# Nanobody variants against the toxin MazF

The target is the toxin MazF from the Terrabacteria group.

Target sequence: MSRAVLDQGDIVWINFDPQKGHEQKGRRPAVVLSNADANRLLNTRAILCPISNTDKGIPTQPKLDGRTKTQGVVLCDQVRTVDIVARKAEFIEVMPRDILLEVSDIVYSFIEPL

Starting nanobody, numbered sequentially along the chain: QVQLQESGGGLVQAGGSLRLSCATSTHRRRPLMTAWFRQAPGKEREFVAVLSSTGSFTDYANSVKNRFTISRDNAKNTVYLQMNSLKPEDTAVYYCAATFKVLFRFPEELFDNWGQGTQVTVSS

This is the structural model for those sequences.
Amino acid sequence: MSRAVLDQGDIVWINFDPQKGHEQKGRRPAVVLSNADANRLLNTRAILCPISNTDKGIPTQPKLDGRTKTQGVVLCDQVRTVDIVARKAEFIEVMPRDILLEVSDIVYSFIEPL
Amino acid sequence: QVQLQESGGGLVQAGGSLRLSCATSTHRRRPLMTAWFRQAPGKEREFVAVLSSTGSFTDYANSVKNRFTISRDNAKNTVYLQMNSLKPEDTAVYYCAATFKVLFRFPEELFDNWGQGTQVTVSS
Repeated sequence: MSRAVLDQGDIVWINFDPQKGHEQKGRRPAVVLSNADANRLLNTRAILCPISNTDKGIPTQPKLDGRTKTQGVVLCDQVRTVDIVARKAEFIEVMPRDILLEVSDIVYSFIEPL
Repeated sequence: QVQLQESGGGLVQAGGSLRLSCATSTHRRRPLMTAWFRQAPGKEREFVAVLSSTGSFTDYANSVKNRFTISRDNAKNTVYLQMNSLKPEDTAVYYCAATFKVLFRFPEELFDNWGQGTQVTVSS
């Protein structure tokens, strides 16, 4: 079942083309981190992290587990704002809360004032 | 801030097992990394094991690999250290420590929240 409005924790297919630098390329799963209030303000944009099948075993890459059909690790250092309409986002499933909280806290730790 | 309390220490025979517990309490964010350190008399505090918030990342000191397992119970906000095949050289005060930073190396100075420690004594 598709969703008309994406929400925090939604895992989506999204098109990352065109790609620059070390960012993930092509159509990949990603998790929406922006909450419903932020998504309302941003209309067609959302803040998300890509999910990769390449697991480097490092602490910035929380692993998905058997509670999701989507497999891989969340690339917390590749958080970005994208236009989800232009990039044809398509809902897959909802990320388990404990993993979502870890992803959110890692991203926050990158930007919190020191 | 986060408060940490260790429990489960005691006296055990060589070859035996103990499980240490680290209860955490926080008003807001959970720690991103929780670790165990230990300090034997007259020695520097040394890293033992570390676990990320969901447990998807763990790492261990070489001296305890395959004998110790770090884990957590998300429902109880408790991190455990299961210590098997204990040796007299494992005798130490064991400390739980936490940080709200992602770490790739685990020196003690990068952890800013510490418990008071629990004594483990392994007799031969």

All structures and binding effects are predictions from modelled interfaces, not measurements.

## 1. Ser53→Tyr

The starting nanobody is the first template. Its Ser53, in CDR2, touches target Glu102 and hydrogen-bonds to it through the binder backbone. The change to Tyr is computed to be favorable, and this variant becomes the template. Tyr53 keeps both interactions and also reaches target Asp98, so the gain probably comes from covering more of the target helix.

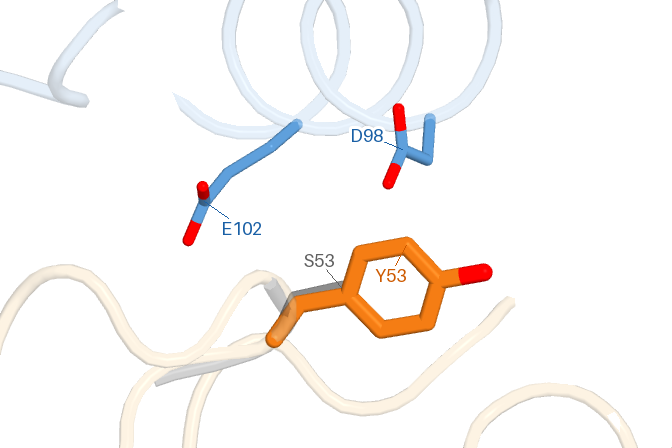
Ser53→Tyr beside target Asp98 and Glu102, with the old side chain in gray, the new one in orange and target residues in blue. Each close-up shows one of several predicted models, with close polar atoms joined by dashes; some don't hold up in repeat predictions, and the text doesn't count them.

## 2. Tyr53→Thr

Thr replaces the binder ring that lies against target Asp98 and Glu102. Predicted affinity is much lower, and Tyr53 stays. The variant has no reliable docked position. Small size alone is an unlikely cause, since Ser is accommodated; branching next to the backbone may disturb the CDR2 loop.

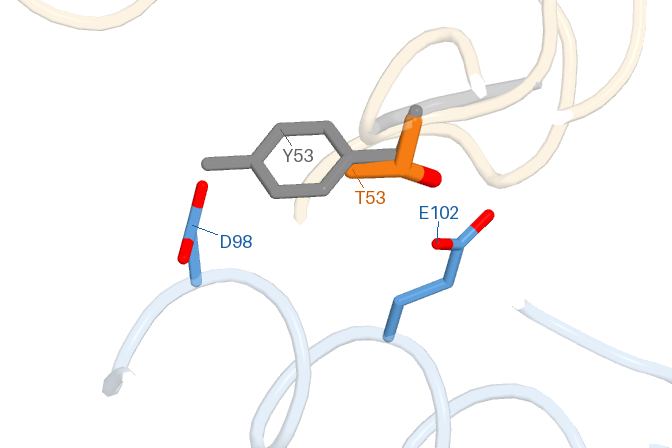
Tyr53→Thr with target Asp98 and Glu102.

## 3. Ser56→Lys

Binder Ser56, in CDR2, touches target Lys63 and hydrogen-bonds to its backbone. Lys here is computed to be strongly unfavorable and is not kept. The complex cannot be modelled with confidence. A long side chain probably cannot reproduce this close hydrogen bond, and it brings positive charge toward the target lysine.

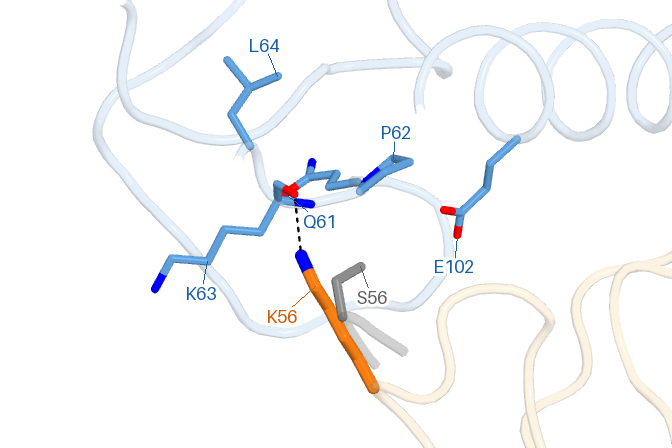
Ser56→Lys with target Gln61, Pro62, Lys63, Leu64 and Glu102.

## 4. Ser56→Val

This change replaces the binder hydroxyl facing target Lys63 with a branched, nonpolar group. Predicted affinity falls sharply, so the template retains Ser56. The binding geometry is again uncertain. Val has no side-chain hydrogen-bonding group and may crowd the target backbone.

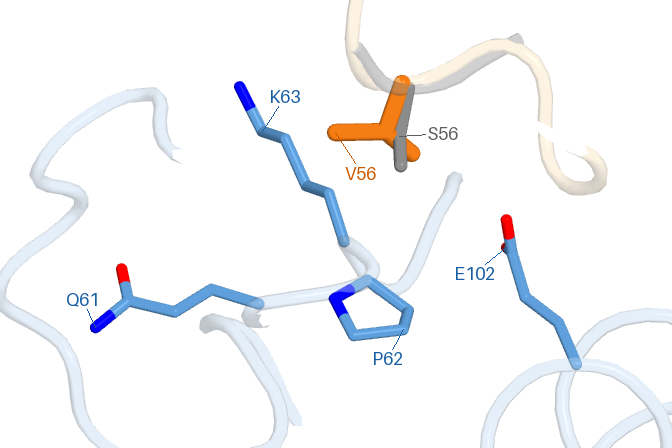
Ser56→Val, overlaid on the template's pose, with target Gln61, Pro62, Lys63 and Glu102.

## 5. Arg28→Thr and Phe106→Tyr

Neither binder Arg28 in CDR1 nor binder Phe106 in CDR3 makes persistent contact with the target. Together the changes give higher predicted affinity, and both enter the template. The new residues also lack stable target contacts, so the interface does not explain the gain. An effect on loop shape is possible, but it cannot be assigned to either change.

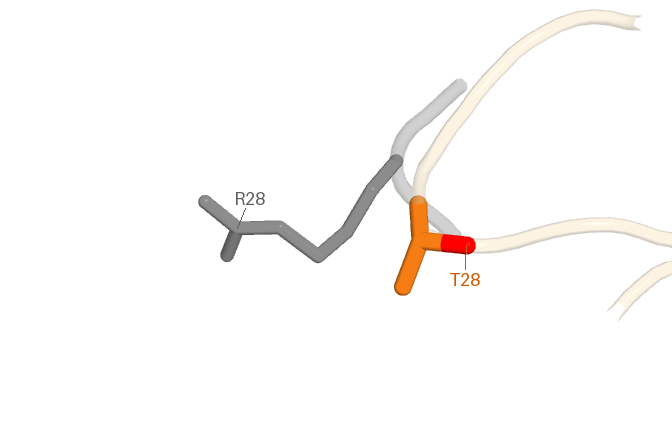
Arg28→Thr, with no target residue near enough to be drawn.

## 6. Leu103→Ser

Binder Leu103, in CDR3, only grazes target Pro59. The change to Ser is computed to be highly unfavorable and is dropped. Ser53 aside, the variant's Ser103 makes the same glancing contact as Leu, while neighboring binder Phe104 loses contact with target Thr60. This suggests that Leu103 helps hold CDR3 in shape.

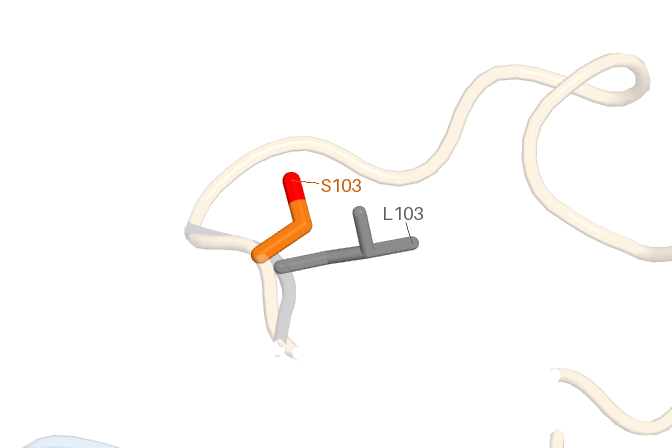
Leu103→Ser, with no target residue within drawing range.

## 7. Tyr53→Gln

Gln replaces binder Tyr53, which covers target Asp98 and Glu102. Predicted affinity is higher, and the template now carries Thr28, Gln53 and Tyr106. Gln53 gives up the Asp98 contact, preserves the Glu102 interactions and adds a hydrogen bond to target Asp105. Binder Thr54 also gains a bond from its backbone to Glu102. A flexible, neutral hydrogen-bond donor appears to suit this acidic helix better than a ring.

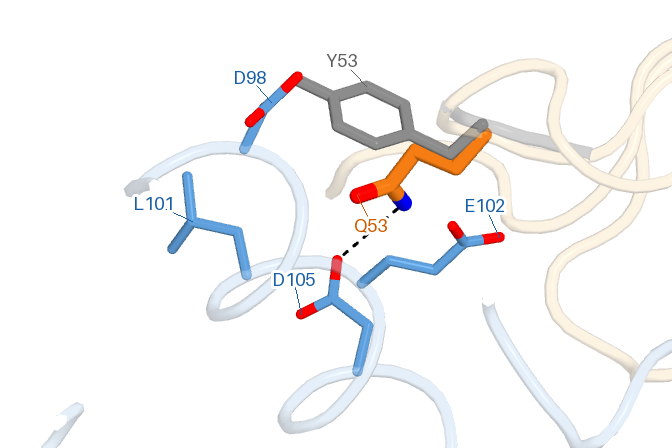
Tyr53→Gln with target Asp98, Leu101, Glu102 and Asp105.

## 8. Leu32→Trp and Ser56→Asn

Binder Leu32, in CDR1, rests against target Asp105 and Ile106, while binder Ser56 bonds to the backbone of target Lys63. The pair of changes is computed to be strongly unfavorable, and neither is kept. No dependable complex emerges. Both new residues are larger and could crowd their sites, but their effects cannot be separated.

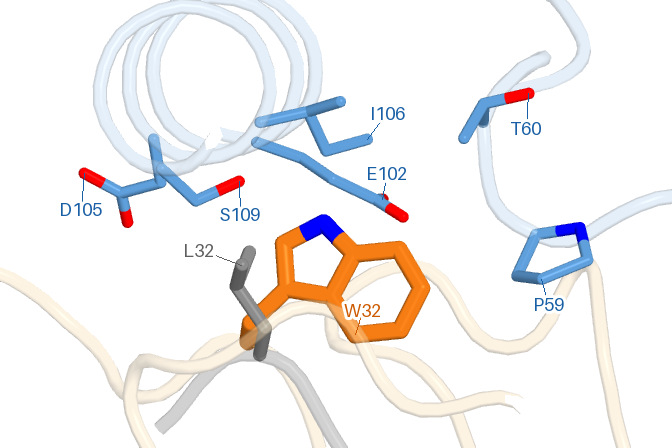
Leu32→Trp with target Pro59, Thr60, Glu102, Asp105, Ile106 and Ser109.

## 9. Phe57→Val

Binder Phe57, in CDR2, lies along the target loop formed by Gly57, Ile58 and Pro59. With Val, predicted affinity is far lower, and the template is unchanged. Val57 reaches only Pro59, probably because it is too short to span the surface that the ring covers.

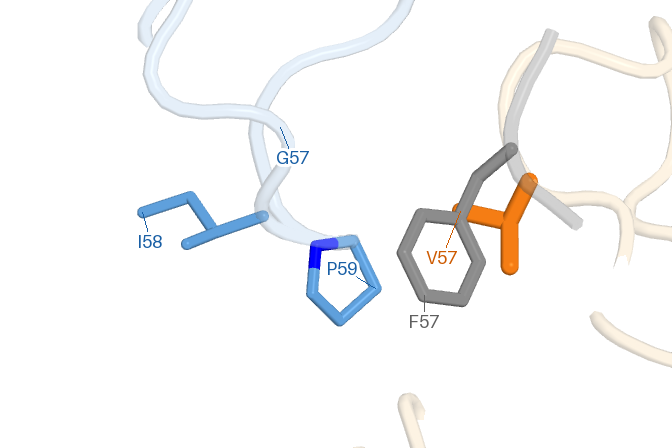
Phe57→Val with target Gly57, Ile58 and Pro59.

## 10. Leu32→Tyr

An aromatic ring replaces the binder leucine that contacts target Asp105 and Ile106. The change is computed to be very unfavorable, so Leu32 remains. The model gives no trustworthy placement of the nanobody. A rigid ring may fit poorly in the space against the helix.

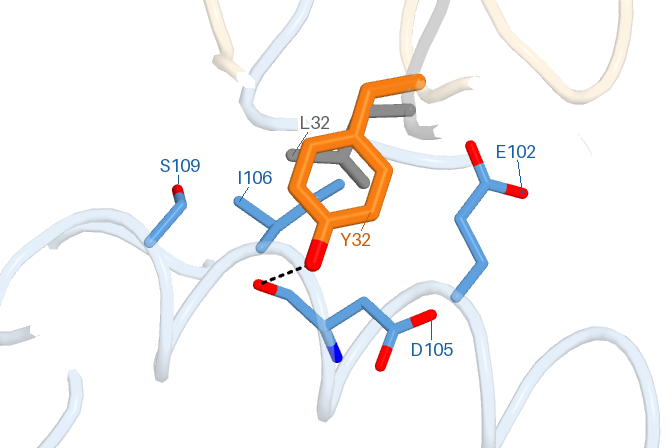
Leu32→Tyr with target Glu102, Asp105, Ile106 and Ser109.

## 11. Phe57→Gln

A polar side chain replaces the binder ring covering target Gly57, Ile58 and Pro59. Predicted affinity drops steeply, and the change is discarded. Gln57 hydrogen-bonds to the backbone of target Gln61 but loses the packing along the loop, and binder Val102 loses contact with target Thr60. The new bond apparently cannot make up for the lost nonpolar contact.

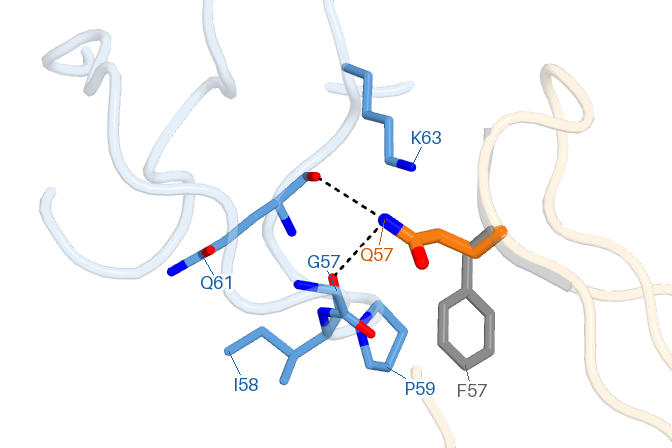
Phe57→Gln with target Gly57, Ile58, Pro59, Gln61 and Lys63.

## 12. Leu32→Ile and Gln53→Arg

Binder Leu32 touches target Asp105 and Ile106, and binder Gln53 engages target Glu102 and Asp105. The combination is computed to be strongly unfavorable and is not adopted. Ile32 keeps the leucine's partners, and Arg53 forms a salt bridge with Asp105. However, binder Arg30 loses its own salt bridge to Asp105 and its contact with target Leu101, and binder Thr54 loses contact with target Asp98. These losses may outweigh the new bridge, although this variant alone does not show which change causes them.

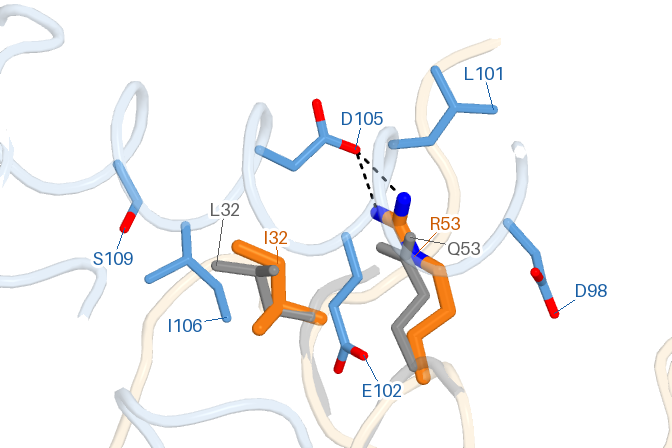
Leu32→Ile and Gln53→Arg with target Asp98, Leu101, Glu102, Asp105, Ile106 and Ser109.

## 13. Phe57→Leu

This change keeps binder position 57 hydrophobic but removes the ring lying on target Gly57, Ile58 and Pro59. Predicted affinity is much lower, and Phe57 is retained. The docking is unreliable. Taken with Val and Gln, the result suggests that this loop needs a broad, flat partner and that hydrophobicity alone is insufficient.

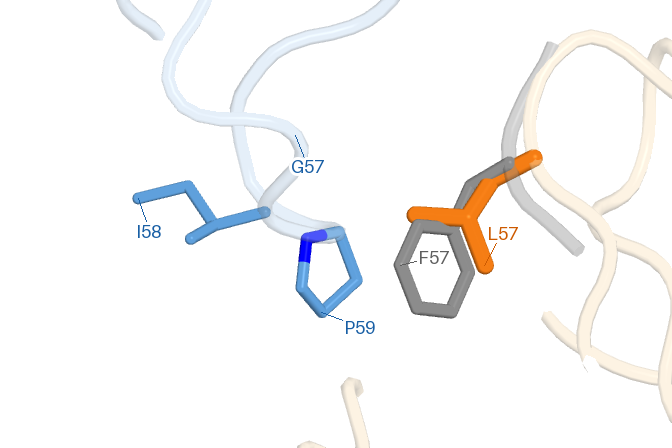
Phe57→Leu with target Gly57, Ile58 and Pro59.

## 14. Leu32→Met

Unbranched Met replaces binder Leu32 against target Asp105 and Ile106. The computed effect is large and unfavorable, leaving the template as it is. Met32 touches the same residues, while binder Thr54 loses contact with target Asp98. That modest difference does not readily explain the size of the drop; the particular shape of Leu may matter.

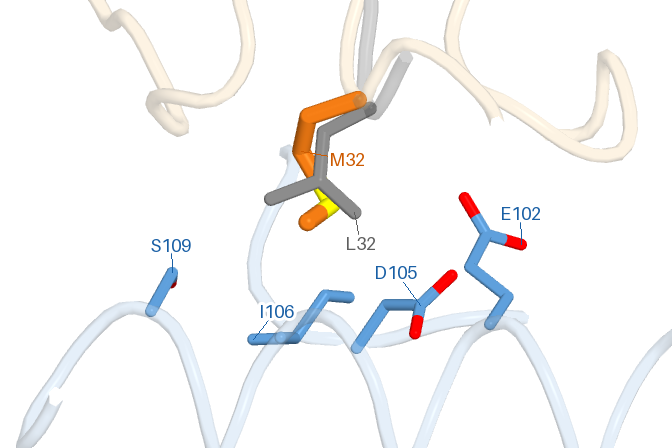
Leu32→Met with target Glu102, Asp105, Ile106 and Ser109.

## 15. Gln53→Arg

Here Arg alone replaces binder Gln53, which touches target Glu102 and hydrogen-bonds to target Asp105. Predicted affinity is lower, so Gln53 stays. Arg53 again forms a salt bridge with Asp105, and binder Arg30 again loses both Asp105 and target Leu101. The two arginines probably compete for the same carboxylate. The penalty is smaller than in variant 12, which suggests that Ile32 adds a cost in that pair.

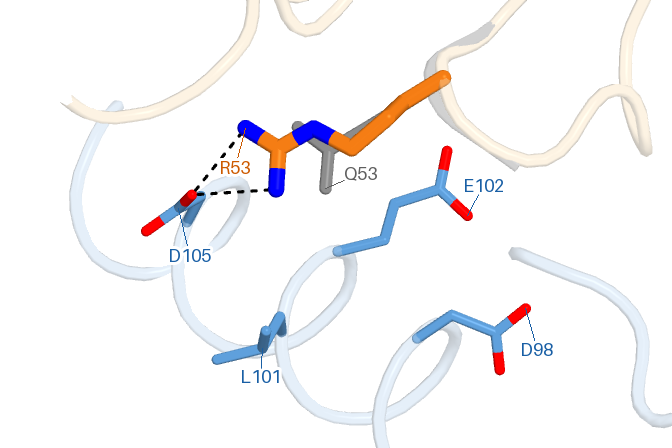
Gln53→Arg with target Asp98, Leu101, Glu102 and Asp105.

## 16. Ser56→Thr

Thr adds a methyl group to the binder serine that bonds to the backbone of target Lys63. The change is computed to be unfavorable, though less so than Lys or Val, and is not kept. Thr56 still touches Lys63 but loses the hydrogen bond. The methyl may keep the hydroxyl from aligning with its partner.

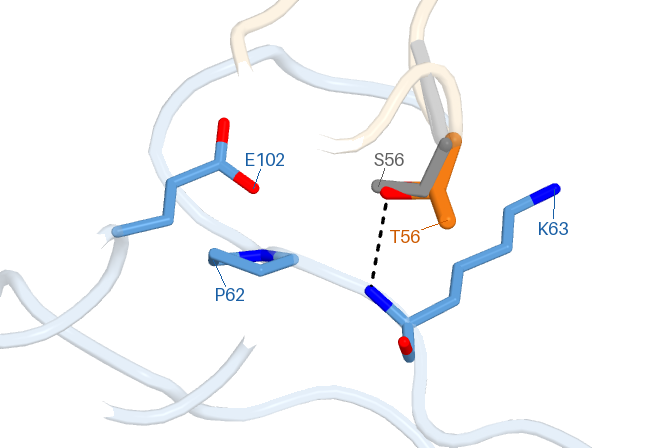
Ser56→Thr with target Pro62, Lys63 and Glu102.

## 17. Arg29→Glu

Binder Arg29, in CDR1, lies against target Tyr108 and forms a salt bridge with target Glu112. Reversing its charge gives far lower predicted affinity, and Arg29 is retained. The variant's position on the target is uncertain. Glu probably turns an attraction to this acidic region into repulsion.

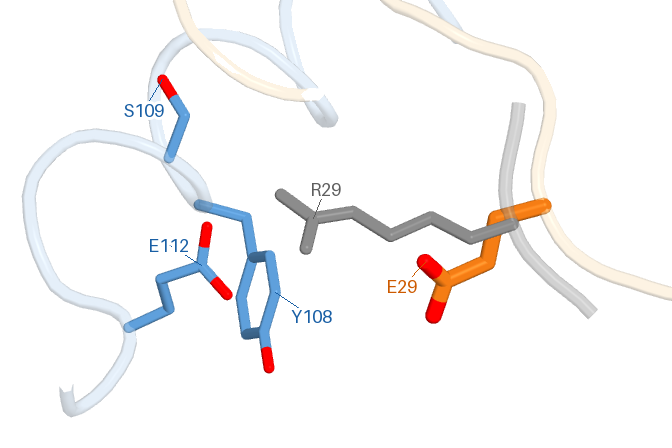
Arg29→Glu, overlaid on the template's pose, with target Tyr108, Ser109 and Glu112.

## 18. Thr54→Tyr

Binder Thr54, in CDR2, touches target Asp98, Ile99 and Glu102, and bonds to Glu102 through both backbone and side chain. Tyr is computed to be strongly unfavorable and is not carried forward. It keeps the packing and the backbone bond, and adds hydrogen bonds to target Asp65 and Arg67, but loses the side-chain bond to Glu102. That short-range bond may be worth more than the distant ones.

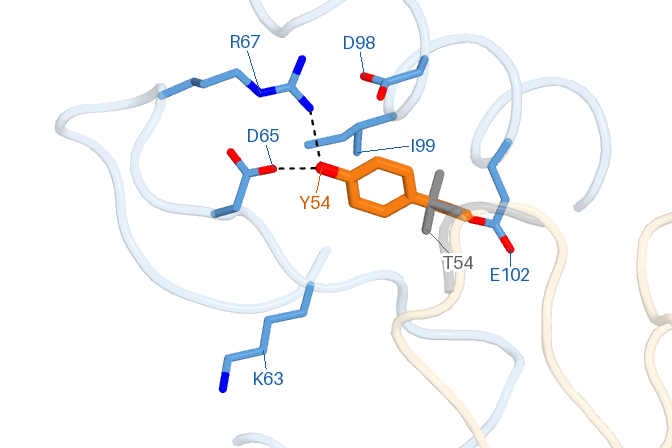
Thr54→Tyr with target Lys63, Asp65, Arg67, Asp98, Ile99 and Glu102.

## Resulting design

The best design is variant 7, which carries Arg28→Thr, Ser53→Gln and Phe106→Tyr. Its predicted affinity is much higher than that of the starting nanobody, and its interface is modelled with confidence.

Final sequence: QVQLQESGGGLVQAGGSLRLSCATSTHTRRPLMTAWFRQAPGKEREFVAVLSQTGSFTDYANSVKNRFTISRDNAKNTVYLQMNSLKPEDTAVYYCAATFKVLFRYPEELFDNWGQGTQVTVSS

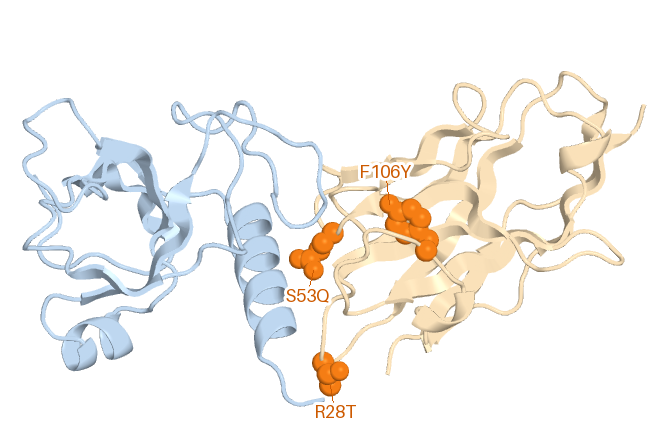
The final complex, with the target in pale blue, the binder in pale orange and side chains that differ from the start as orange spheres.

## What the predictions favor

Along the acidic target helix, the predictions favor well-placed hydrogen-bond donors and positive charges. Binder Gln53 and Thr54 engage target Glu102, binder Gln53 and Arg30 share target Asp105, and binder Arg29 pairs with target Glu112. Binder Leu32 fits against target Asp105 and Ile106 better than any replacement tried.

On the target loop from Gly57 to Lys63, they favor aromatic and nonpolar packing from binder Phe57, Val102 and Phe104, apparently supported by Leu103, and a small hydroxyl at binder position 56. Binder Thr28 and Tyr106 are favored as a pair, without steady target contact.

In the binder, the predictions argue against negative charge at 29, Thr or Arg at 53, a large ring at 32 or 54, anything bulkier than Ser at 56, a small polar residue at 103, and loss of the ring at 57. A new hydrogen bond or salt bridge is no guarantee of higher predicted affinity when it displaces existing contacts.